This tutorial is about the DUF7716 domain-containing protein from Rubinisphaera italica.
Target sequence: MRLSDVLDVAGEFQWSDALYLPINTAFTLNTPAIVYDPDDVVDDGQETPVFPSENGMVYVLGINTVQEILSNLNQQKPECTADDKLKALNHYVLNDAFICLN
Starting binder, a nanobody: QVQLVESGGGLAQAGGSLRLSCAASGRTFDLYLMAWFRQPPGKEREFVAAGRRNSGKTYYADSVKGRFTISRDNAKNTVYLQMNSLKPEDTAVYYCAAQRRPGRYTEENFDYWGQGTQVTVSS

In silico complex, binder last:
Amino acid sequence: MRLSDVLDVAGEFQWSDALYLPINTAFTLNTPAIVYDPDDVVDDGQETPVFPSENGMVYVLGINTVQEILSNLNQQKPECTADDKLKALNHYVLNDAFICLN
Amino acid sequence: QVQLVESGGGLAQAGGSLRLSCAASGRTFDLYLMAWFRQPPGKEREFVAAGRRNSGKTYYADSVKGRFTISRDNAKNTVYLQMNSLKPEDTAVYYCAAQRRPGRYTEENFDYWGQGTQVTVSS
Repeated sequence: MRLSDVLDVAGEFQWSDALYLPINTAFTLNTPAIVYDPDDVVDDGQETPVFPSENGMVYVLGINTVQEILSNLNQQKPECTADDKLKALNHYVLNDAFICLN
Repeated sequence: QVQLVESGGGLAQAGGSLRLSCAASGRTFDLYLMAWFRQPPGKEREFVAAGRRNSGKTYYADSVKGRFTISRDNAKNTVYLQMNSLKPEDTAVYYCAAQRRPGRYTEENFDYWGQGTQVTVSS
């Protein structure tokens, strides 16, 4: 999937899944993305399942947190665009805080 | 951003039971996993049990498997440790801890810690 697809349909994923994105890449709407079960691991406390790892991807956020970010954004801007969603996600990842649009 | 508060510690007899509670407050939706650690007298803090916040997955140290059960009440943002068949070697300060992201169950991978609650098991 593309990151824009994930953000568009974020509410349709399992709440317990996670968002995986490429290592050391600025996130764009076209960034390749994996939504996957972070518990699909062999050993206790293994950080990354095989599938995201083999695709050069790392855990970014839980899907529940992506949903909270988008809910917060919608409260500030009810008719948000794909670019608005991307900015809110990037802001949260970078700053450990929800975006503030004033 | 998250505060953890343990309760339920105390004195128990060998073979007895205790139930610990850990109440979480603040930005609890950010938590990936909550865990219990313990520090026996004169020893390093060690992993006991962990539970995923967003799923039913649980994990246990070998020394407590079959005797201890971790559970949660998401409505109360509270995690429990049911400790059965207690042994004197379970005597320790028990700490609640939380991770924001997946990682090994070692101290450096936990972002938030409670103050601890003493559990003492007499023979």
Nothing here was tested at the bench; the structures and every effect on binding are a model's predictions.

Trial 1 began from the starting design, the first baseline (the best design so far, which every trial edits), and made three swaps: R53K and N54A in CDR2, and R101G in CDR3. As for this trio, the binder ended up binding far worse, by prediction, so the baseline stood. Before the swaps, the binder's N54 packed against the target's W15 and S16 and hydrogen-bonded to its N64, R53 only grazed W15, and R101 lay against the target's Y59. The new side chains could not be placed reliably. Glycine has no side chain with which to cover Y59, which may have contributed, but the three effects cannot be separated here.

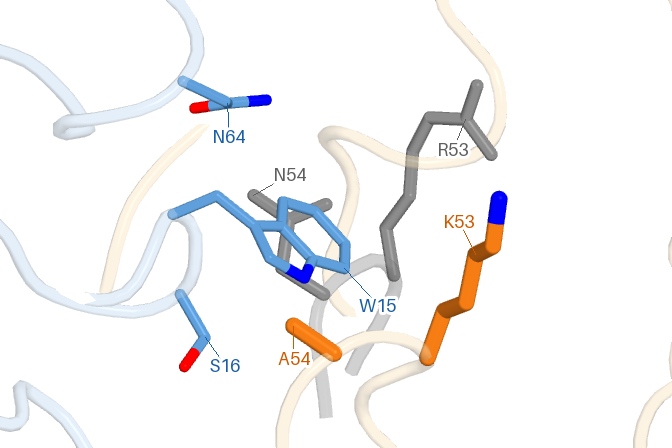
R53K and N54A in CDR2, near the target's W15, S16 and N64, with the old side chains in gray, the new ones in orange and the target's residues in blue. These views use one predicted model apiece and draw its polar contacts as dashes; the discussion ignores those that don't recur across predictions.

Trial 2 changed three CDR3 residues of the same baseline: R100S, R101E and Y105F. Swap them in and the binder ended up a far weaker binder, the model predicted, and the baseline was kept. R100 had formed a salt bridge with the target's D96, R101 had covered the target's Y59, and Y105 had packed on D44 and G45 while its side chain hydrogen-bonded to G45's backbone. No dependable contacts were predicted for the replacements. Serine is uncharged and cannot keep the salt bridge, a likely part of the loss, though the trio hides each swap's share.

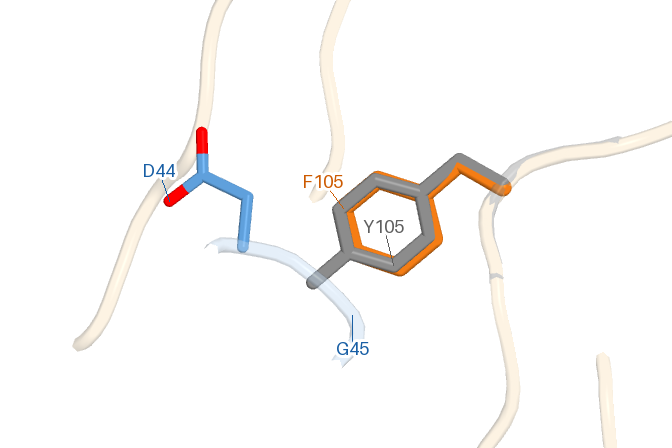
Y105F in CDR3, beside the target's D44 and G45.

Trial 3 combined D30G in CDR1, Y59R in CDR2 and Y105D in CDR3. In the presence of these swaps, binding to the target appeared greatly diminished in the prediction, and the baseline did not change. The binder's D30 had hydrogen-bonded to the target's Y92, although it also sat near D96, which carries the same charge. The binder's Y59 had packed on the target's D44, as had Y105. How the new residues sit is uncertain. One plausible cost is Y105D, which would bring a negative charge towards the acidic D44, but no swap was isolated.

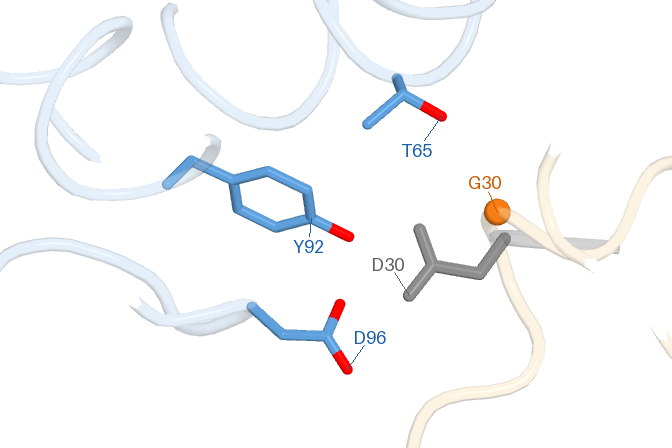
D30G in CDR1, near the target's T65, Y92 and D96.

Trial 4 was a single swap in CDR1, Y32I. As for Y32I, the binder ended up binding far worse, according to the model, and the baseline stayed in place. The binder's Y32 had packed against P38 and Y59 of the target; where isoleucine would settle was unclear. Isoleucine is greasy but has no aromatic ring, so the loss suggests that a flat ring matters beside this proline and tyrosine.

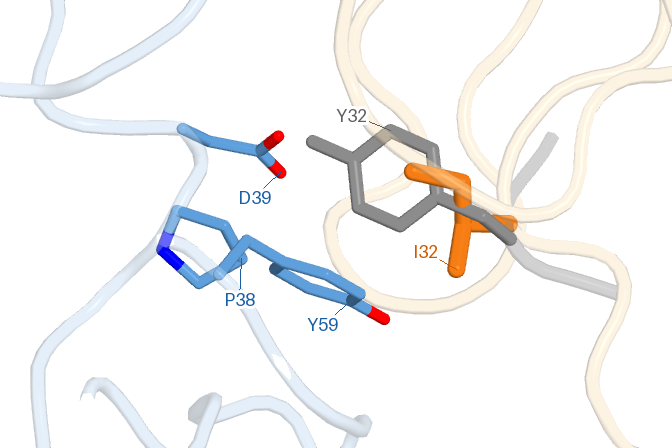
Y32I in CDR1, near the target's P38, D39 and Y59.

Trial 5 was another single swap, P102R in CDR3. Swap in P102R and the binder ended up a weaker binder, in the model's estimate, and the baseline was retained. The binder's P102 had packed on the target's E47 and Y59. Arginine might be expected to suit the acidic E47, yet its contacts were not predicted with any certainty. Perhaps the spot favors proline's compact shape over a long, charged chain.

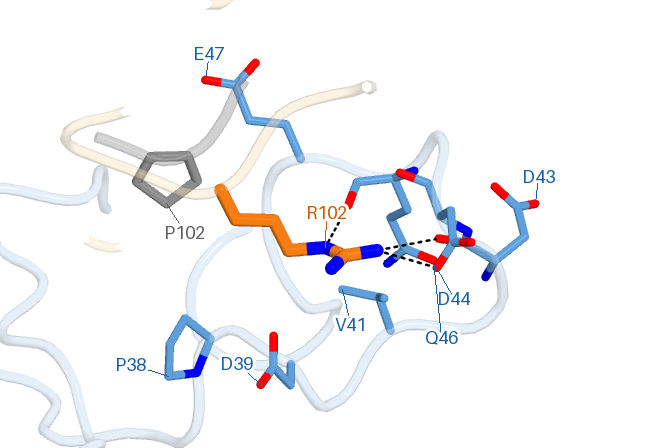
P102R in CDR3, in a target region that includes P38, D39, V41, D43, D44, Q46 and E47.

Trial 6 paired two conservative swaps, D30E in CDR1 and R104K in CDR3. In the presence of the pair, binding to the target appeared greatly diminished, again by prediction, and the baseline carried on unchanged. The binder's D30 had hydrogen-bonded to the target's Y92, and R104 had joined the target's G45 through a bond between the two backbones. Both swaps preserve charge, so lost charge cannot be the reason. The model gave no trustworthy view of the new contacts, and the result does not show which swap was responsible.

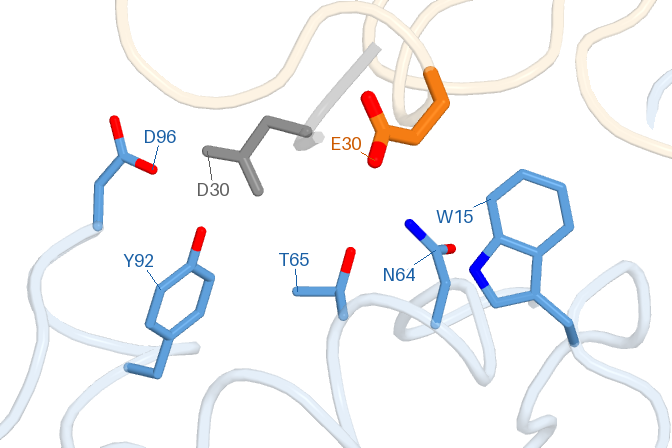
D30E in CDR1, near the target's W15, N64, T65, Y92 and D96.

Trial 7 brought together R27I and F29Y in CDR1 and R100L in CDR3. As for this combination, the binder ended up binding far worse, the model predicted, leaving the baseline as it was. R27 had been busy: it packed on the target's Y92, hydrogen-bonded to it and to D96's backbone, and formed a salt bridge with D96. R100 had a salt bridge with D96 too, while F29 packed on T65, E68 and F98 and hydrogen-bonded to N64 through its own backbone. Isoleucine and leucine carry no charge, so both salt bridges would be lost, a probable cause, with F29Y's part unknown.

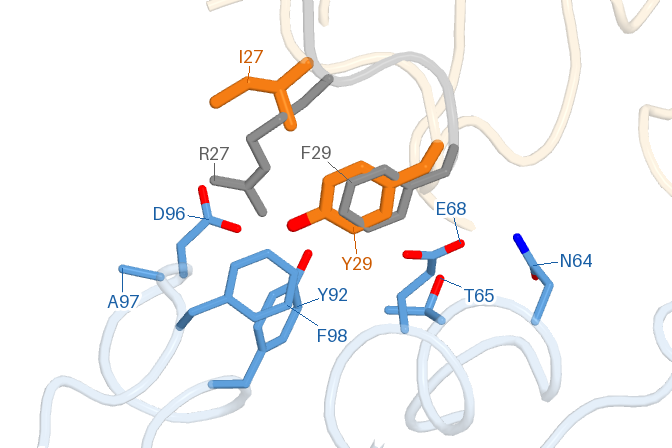
R27I and F29Y in CDR1, near the target's N64, T65, E68, Y92, D96, A97 and F98.

Trial 8 tested R100V in CDR3 alone. Swap in R100V and the binder ended up a far weaker binder, on the model's reckoning, so the baseline held. R100's one listed contact was its salt bridge with the target's D96. Valine's position was not resolved, but an uncharged side chain cannot pair with an aspartate, and that is the simplest inference for the loss.

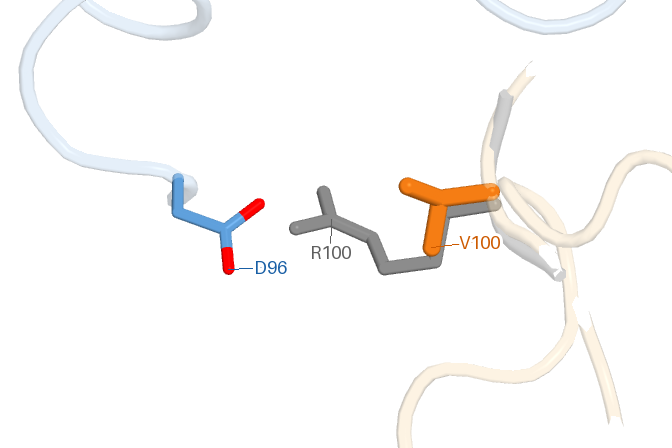
R100V in CDR3, facing the target's D96.

Trial 9 joined D30Y in CDR1 to P102F in CDR3. In the presence of both, binding to the target appeared greatly diminished, as predicted, and the baseline remained. D30 had contacted the target's Y92, and P102 had packed on the target's E47 and Y59. Both replacements are large aromatics, and either may have been too bulky for its place. The model could not say where they would rest, and the two were not tried separately.

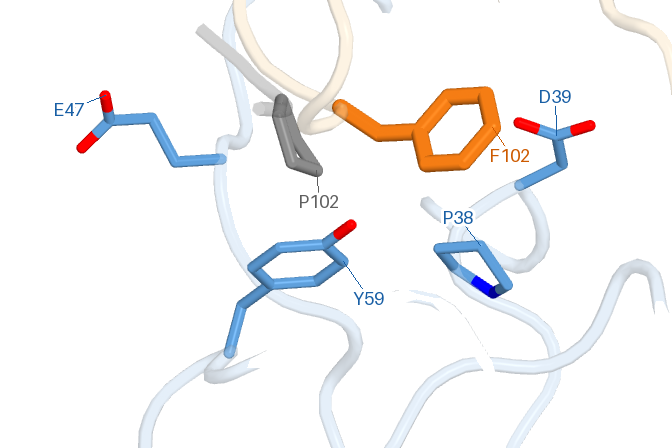
P102F in CDR3, near the target's P38, D39, E47 and Y59.

Trial 10 made one swap from Trial 1 on its own, R101G in CDR3. As for R101G, the binder ended up binding far worse, in the prediction, and the baseline was not replaced. R101 had lain against the target's Y59. Glycine removes the whole side chain, so losing that cover is a reasonable explanation. This swap alone is therefore enough for a large predicted loss, which leaves Trial 1 saying little about N54A or R53K.

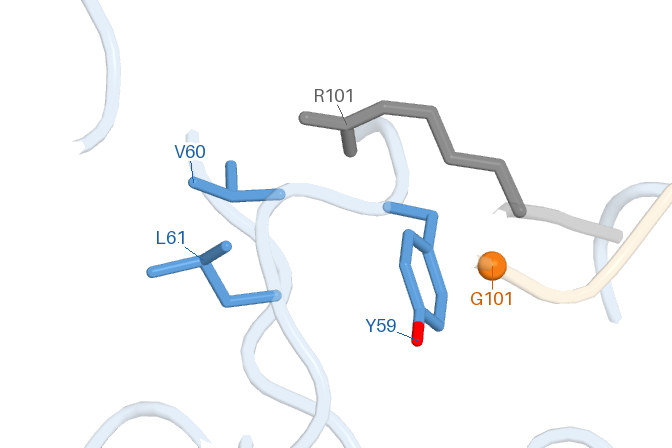
R101G in CDR3, near the target's Y59, V60 and L61.

Trial 11 was F29L in CDR1. Swap in F29L and the binder ended up a far weaker binder, so the model predicted, and the baseline survived. F29 had packed on T65, E68 and F98 of the target, with a hydrogen bond from its own backbone to N64. Leucine is also greasy, but it is smaller and lacks the ring, which suggests that the aromatic surface counts here. Its actual contacts stayed unclear.

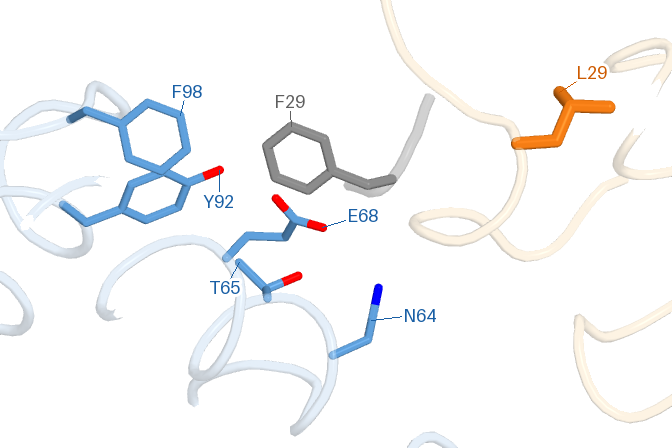
F29L in CDR1, near the target's N64, T65, E68, Y92 and F98.

Trial 12 took R27I in CDR1 by itself. In the presence of R27I, binding to the target appeared greatly diminished, by the model's account, and the baseline persisted. As before, R27 had packed on and hydrogen-bonded to the target's Y92 and held D96 by both a salt bridge and a hydrogen bond to its backbone. Isoleucine can make none of those polar contacts with its side chain, the likely reason for the loss.

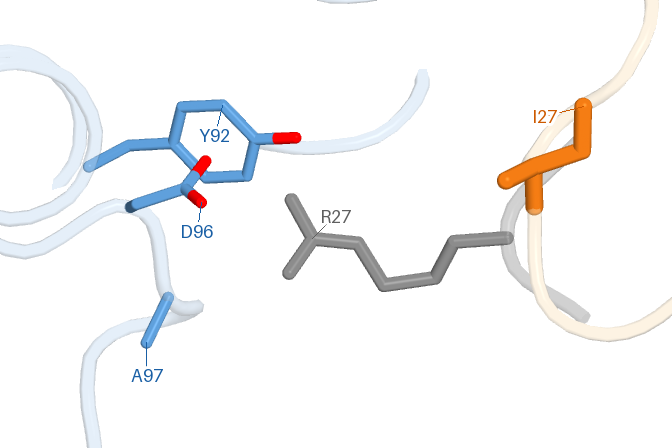
R27I in CDR1, near the target's Y92, D96 and A97.

Trial 13 paired Y32R in CDR1 with R100Y in CDR3. As for the pair, the binder ended up binding far worse, it was predicted, and the baseline was untouched. Y32 had packed on the target's P38 and Y59, and R100 had formed its salt bridge with D96. Tyrosine cannot replace that positive charge, which probably hurt; what Y32R added is unknown, as neither new residue was placed with assurance.

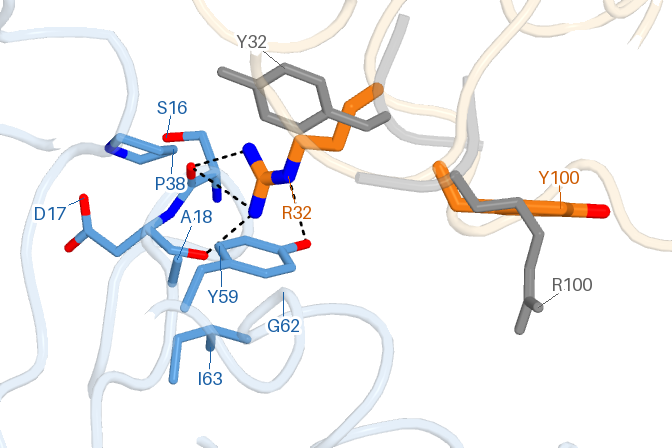
Y32R in CDR1 and R100Y in CDR3, with the target's S16, D17, A18, P38, Y59, G62 and I63.

Trial 14 combined L31I in CDR1 with N54A in CDR2. Swap in both and the binder ended up a stronger binder, by prediction, and this design became the new baseline. Residue 31 had no steady contact with the target before or after. A54 still packed on the target's W15 and S16 but gave up asparagine's hydrogen bond to N64. The neighboring R53 now made that bond and packed on W15, and S55 packed on D39, where K57 no longer did. F29's backbone bond to N64 was also lost. The smaller alanine may have made room for R53, though the pair was not separated.

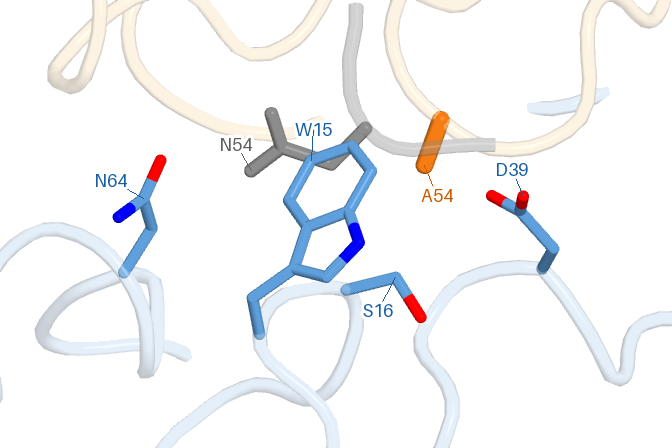
N54A in CDR2, near the target's W15, S16, D39 and N64.

Trial 15 revisited R104K in CDR3, now alone and on the new baseline. In the presence of R104K, binding to the target appeared enhanced, the model predicted, and the baseline moved to this design. R104 had packed on the target's Q46, whereas K104 showed no lasting contact. The contacts therefore do not explain the gain. They do show that lysine is acceptable here, at least in this background.

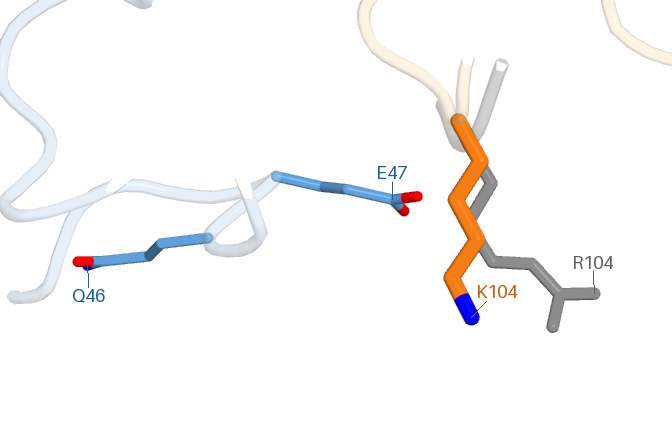
R104K in CDR3, near the target's Q46 and E47.

Trial 16 made Y59N in CDR2 with R100V and T106S in CDR3. As for these three, the binder ended up binding far worse, in the model's view, and the baseline stayed. The binder's N59 kept packing on the target's D44 and added a hydrogen bond to it, while residue 106 made no steady contact either way. V100, however, lost the salt bridge with D96 and only brushed the target's Y59. The missing charge is the likeliest culprit.

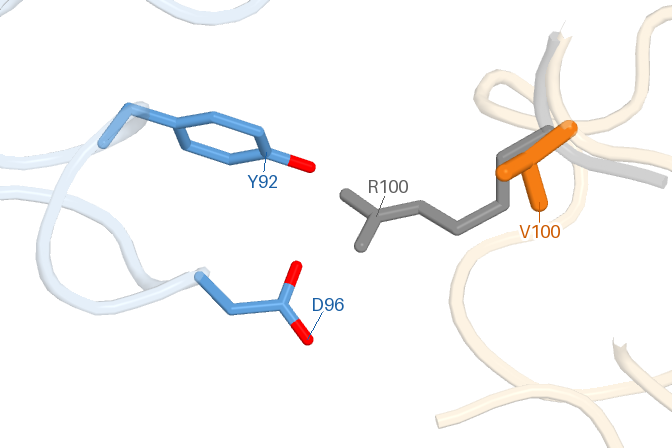
R100V in CDR3, near the target's Y92 and D96.

Trial 17 put R100V alone on the same baseline. Swap in R100V and the binder ended up a far weaker binder, the prediction said, so the baseline was unchanged. R100 had again been paired with the target's D96, and valine found no dependable position. As in Trial 8, the lost charge is the natural inference, and the swap by itself was enough for a large predicted loss.

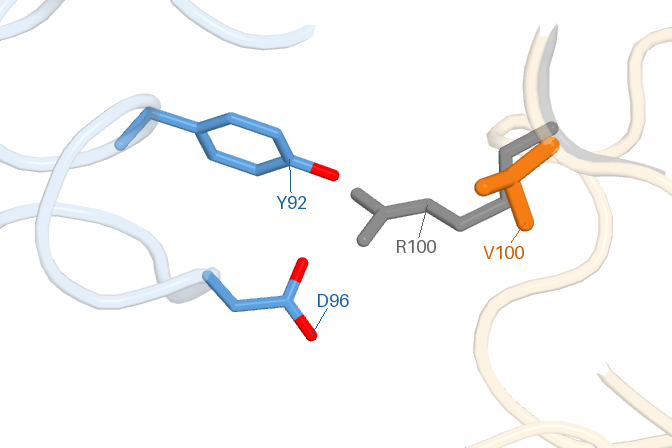
R100V in CDR3 on the updated baseline, near the target's Y92 and D96.

Trial 18 changed F29M and Y32S in CDR1 and S55W in CDR2. In the presence of the three, binding to the target appeared greatly diminished, as modelled, and the baseline was kept. F29 had packed on the target's T65, E68 and F98, with a backbone bond to T65; Y32 had packed on P38 and hydrogen-bonded to D39; S55 had also bonded to D39. Two aromatic rings vanished from CDR1, a plausible cause, but the swaps' shares are unknown and their new contacts unsettled.

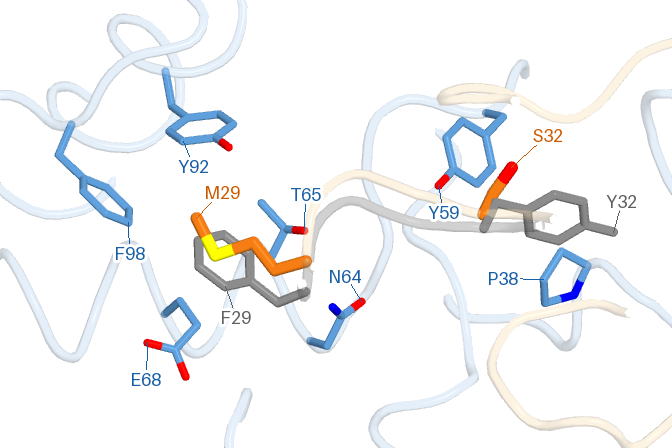
F29M and Y32S in CDR1, near the target's P38, Y59, N64, T65, E68, Y92 and F98.

Trial 19 combined Y59N in CDR2 with Y105L and Y112R in CDR3. As for this set, the binder ended up binding better, by prediction, and it became the baseline. The binder's N59 made only slight contact with the target's D44, where tyrosine had packed, and residue 105 touched nothing steadily before or after. Y112 had been idle too, but R112 formed a salt bridge with D96. That added charge pairing may explain the gain, although the trio was never split.

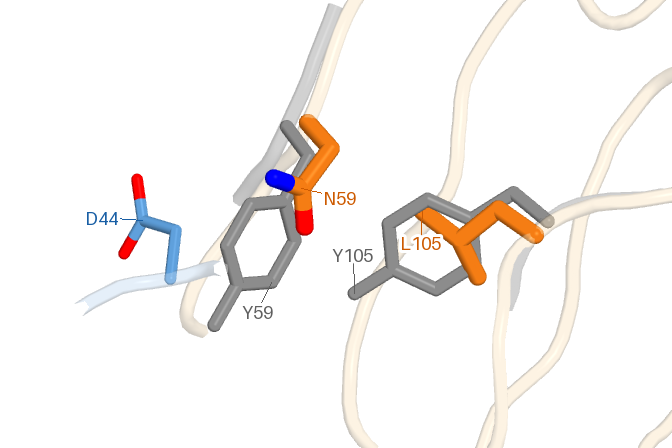
Y59N in CDR2 and Y105L in CDR3, near the target's D44.

The series ended there, with Trial 19's design the overall best. It carries L31I, N54A, Y59N, R104K, Y105L and Y112R, and is predicted to bind far better than the start, with moderate confidence in its modelled interface.
Final binder sequence: QVQLVESGGGLAQAGGSLRLSCAASGRTFDIYLMAWFRQPPGKEREFVAAGRRASGKTNYADSVKGRFTISRDNAKNTVYLQMNSLKPEDTAVYYCAAQRRPGKLTEENFDRWGQGTQVTVSS

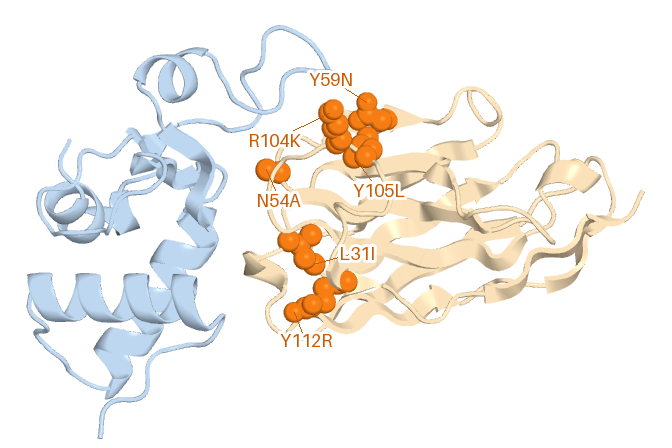
The whole final complex, with the target in pale blue, the binder in pale orange and the side chains that differ from the start as orange spheres.

What the predictions favor, above all, is positive charge around the target's D96. The binder's R27 and R100 both pair with it, and R27I alone and R100V alone were each predicted to cost a great deal. Every other replacement of R100 also lost, though in company. R112 joins them in the final model, with its own benefit unproven.

Next come aromatic rings in CDR1. F29 covers the target's T65, E68 and F98, and Y32 sits on P38; leucine at 29 and isoleucine at 32 each failed alone, so greasiness by itself did not suffice. In CDR3, R101 should keep a side chain over the target's Y59, and P102 is best left compact, since arginine there lost alone and phenylalanine lost in a pair.

Around the target's W15 and S16, a small alanine at 54 looks suitable beside R53, which reaches N64. Near the target's acidic D39, R52 supplies a salt bridge and S55 a hydrogen bond; R52 was never changed, and S55W lost only in company. D30 is best kept for now, as glycine, glutamate and tyrosine all lost, but never alone. Lysine at 104 is favored in the later background, for reasons the contacts do not reveal. Asparagine at 59 and leucine at 105 are acceptable in the final combination, without proof that either helps.

The main things to avoid are uncharged residues in place of R27 or R100, non-aromatic ones at 29 or 32, and glycine at 101.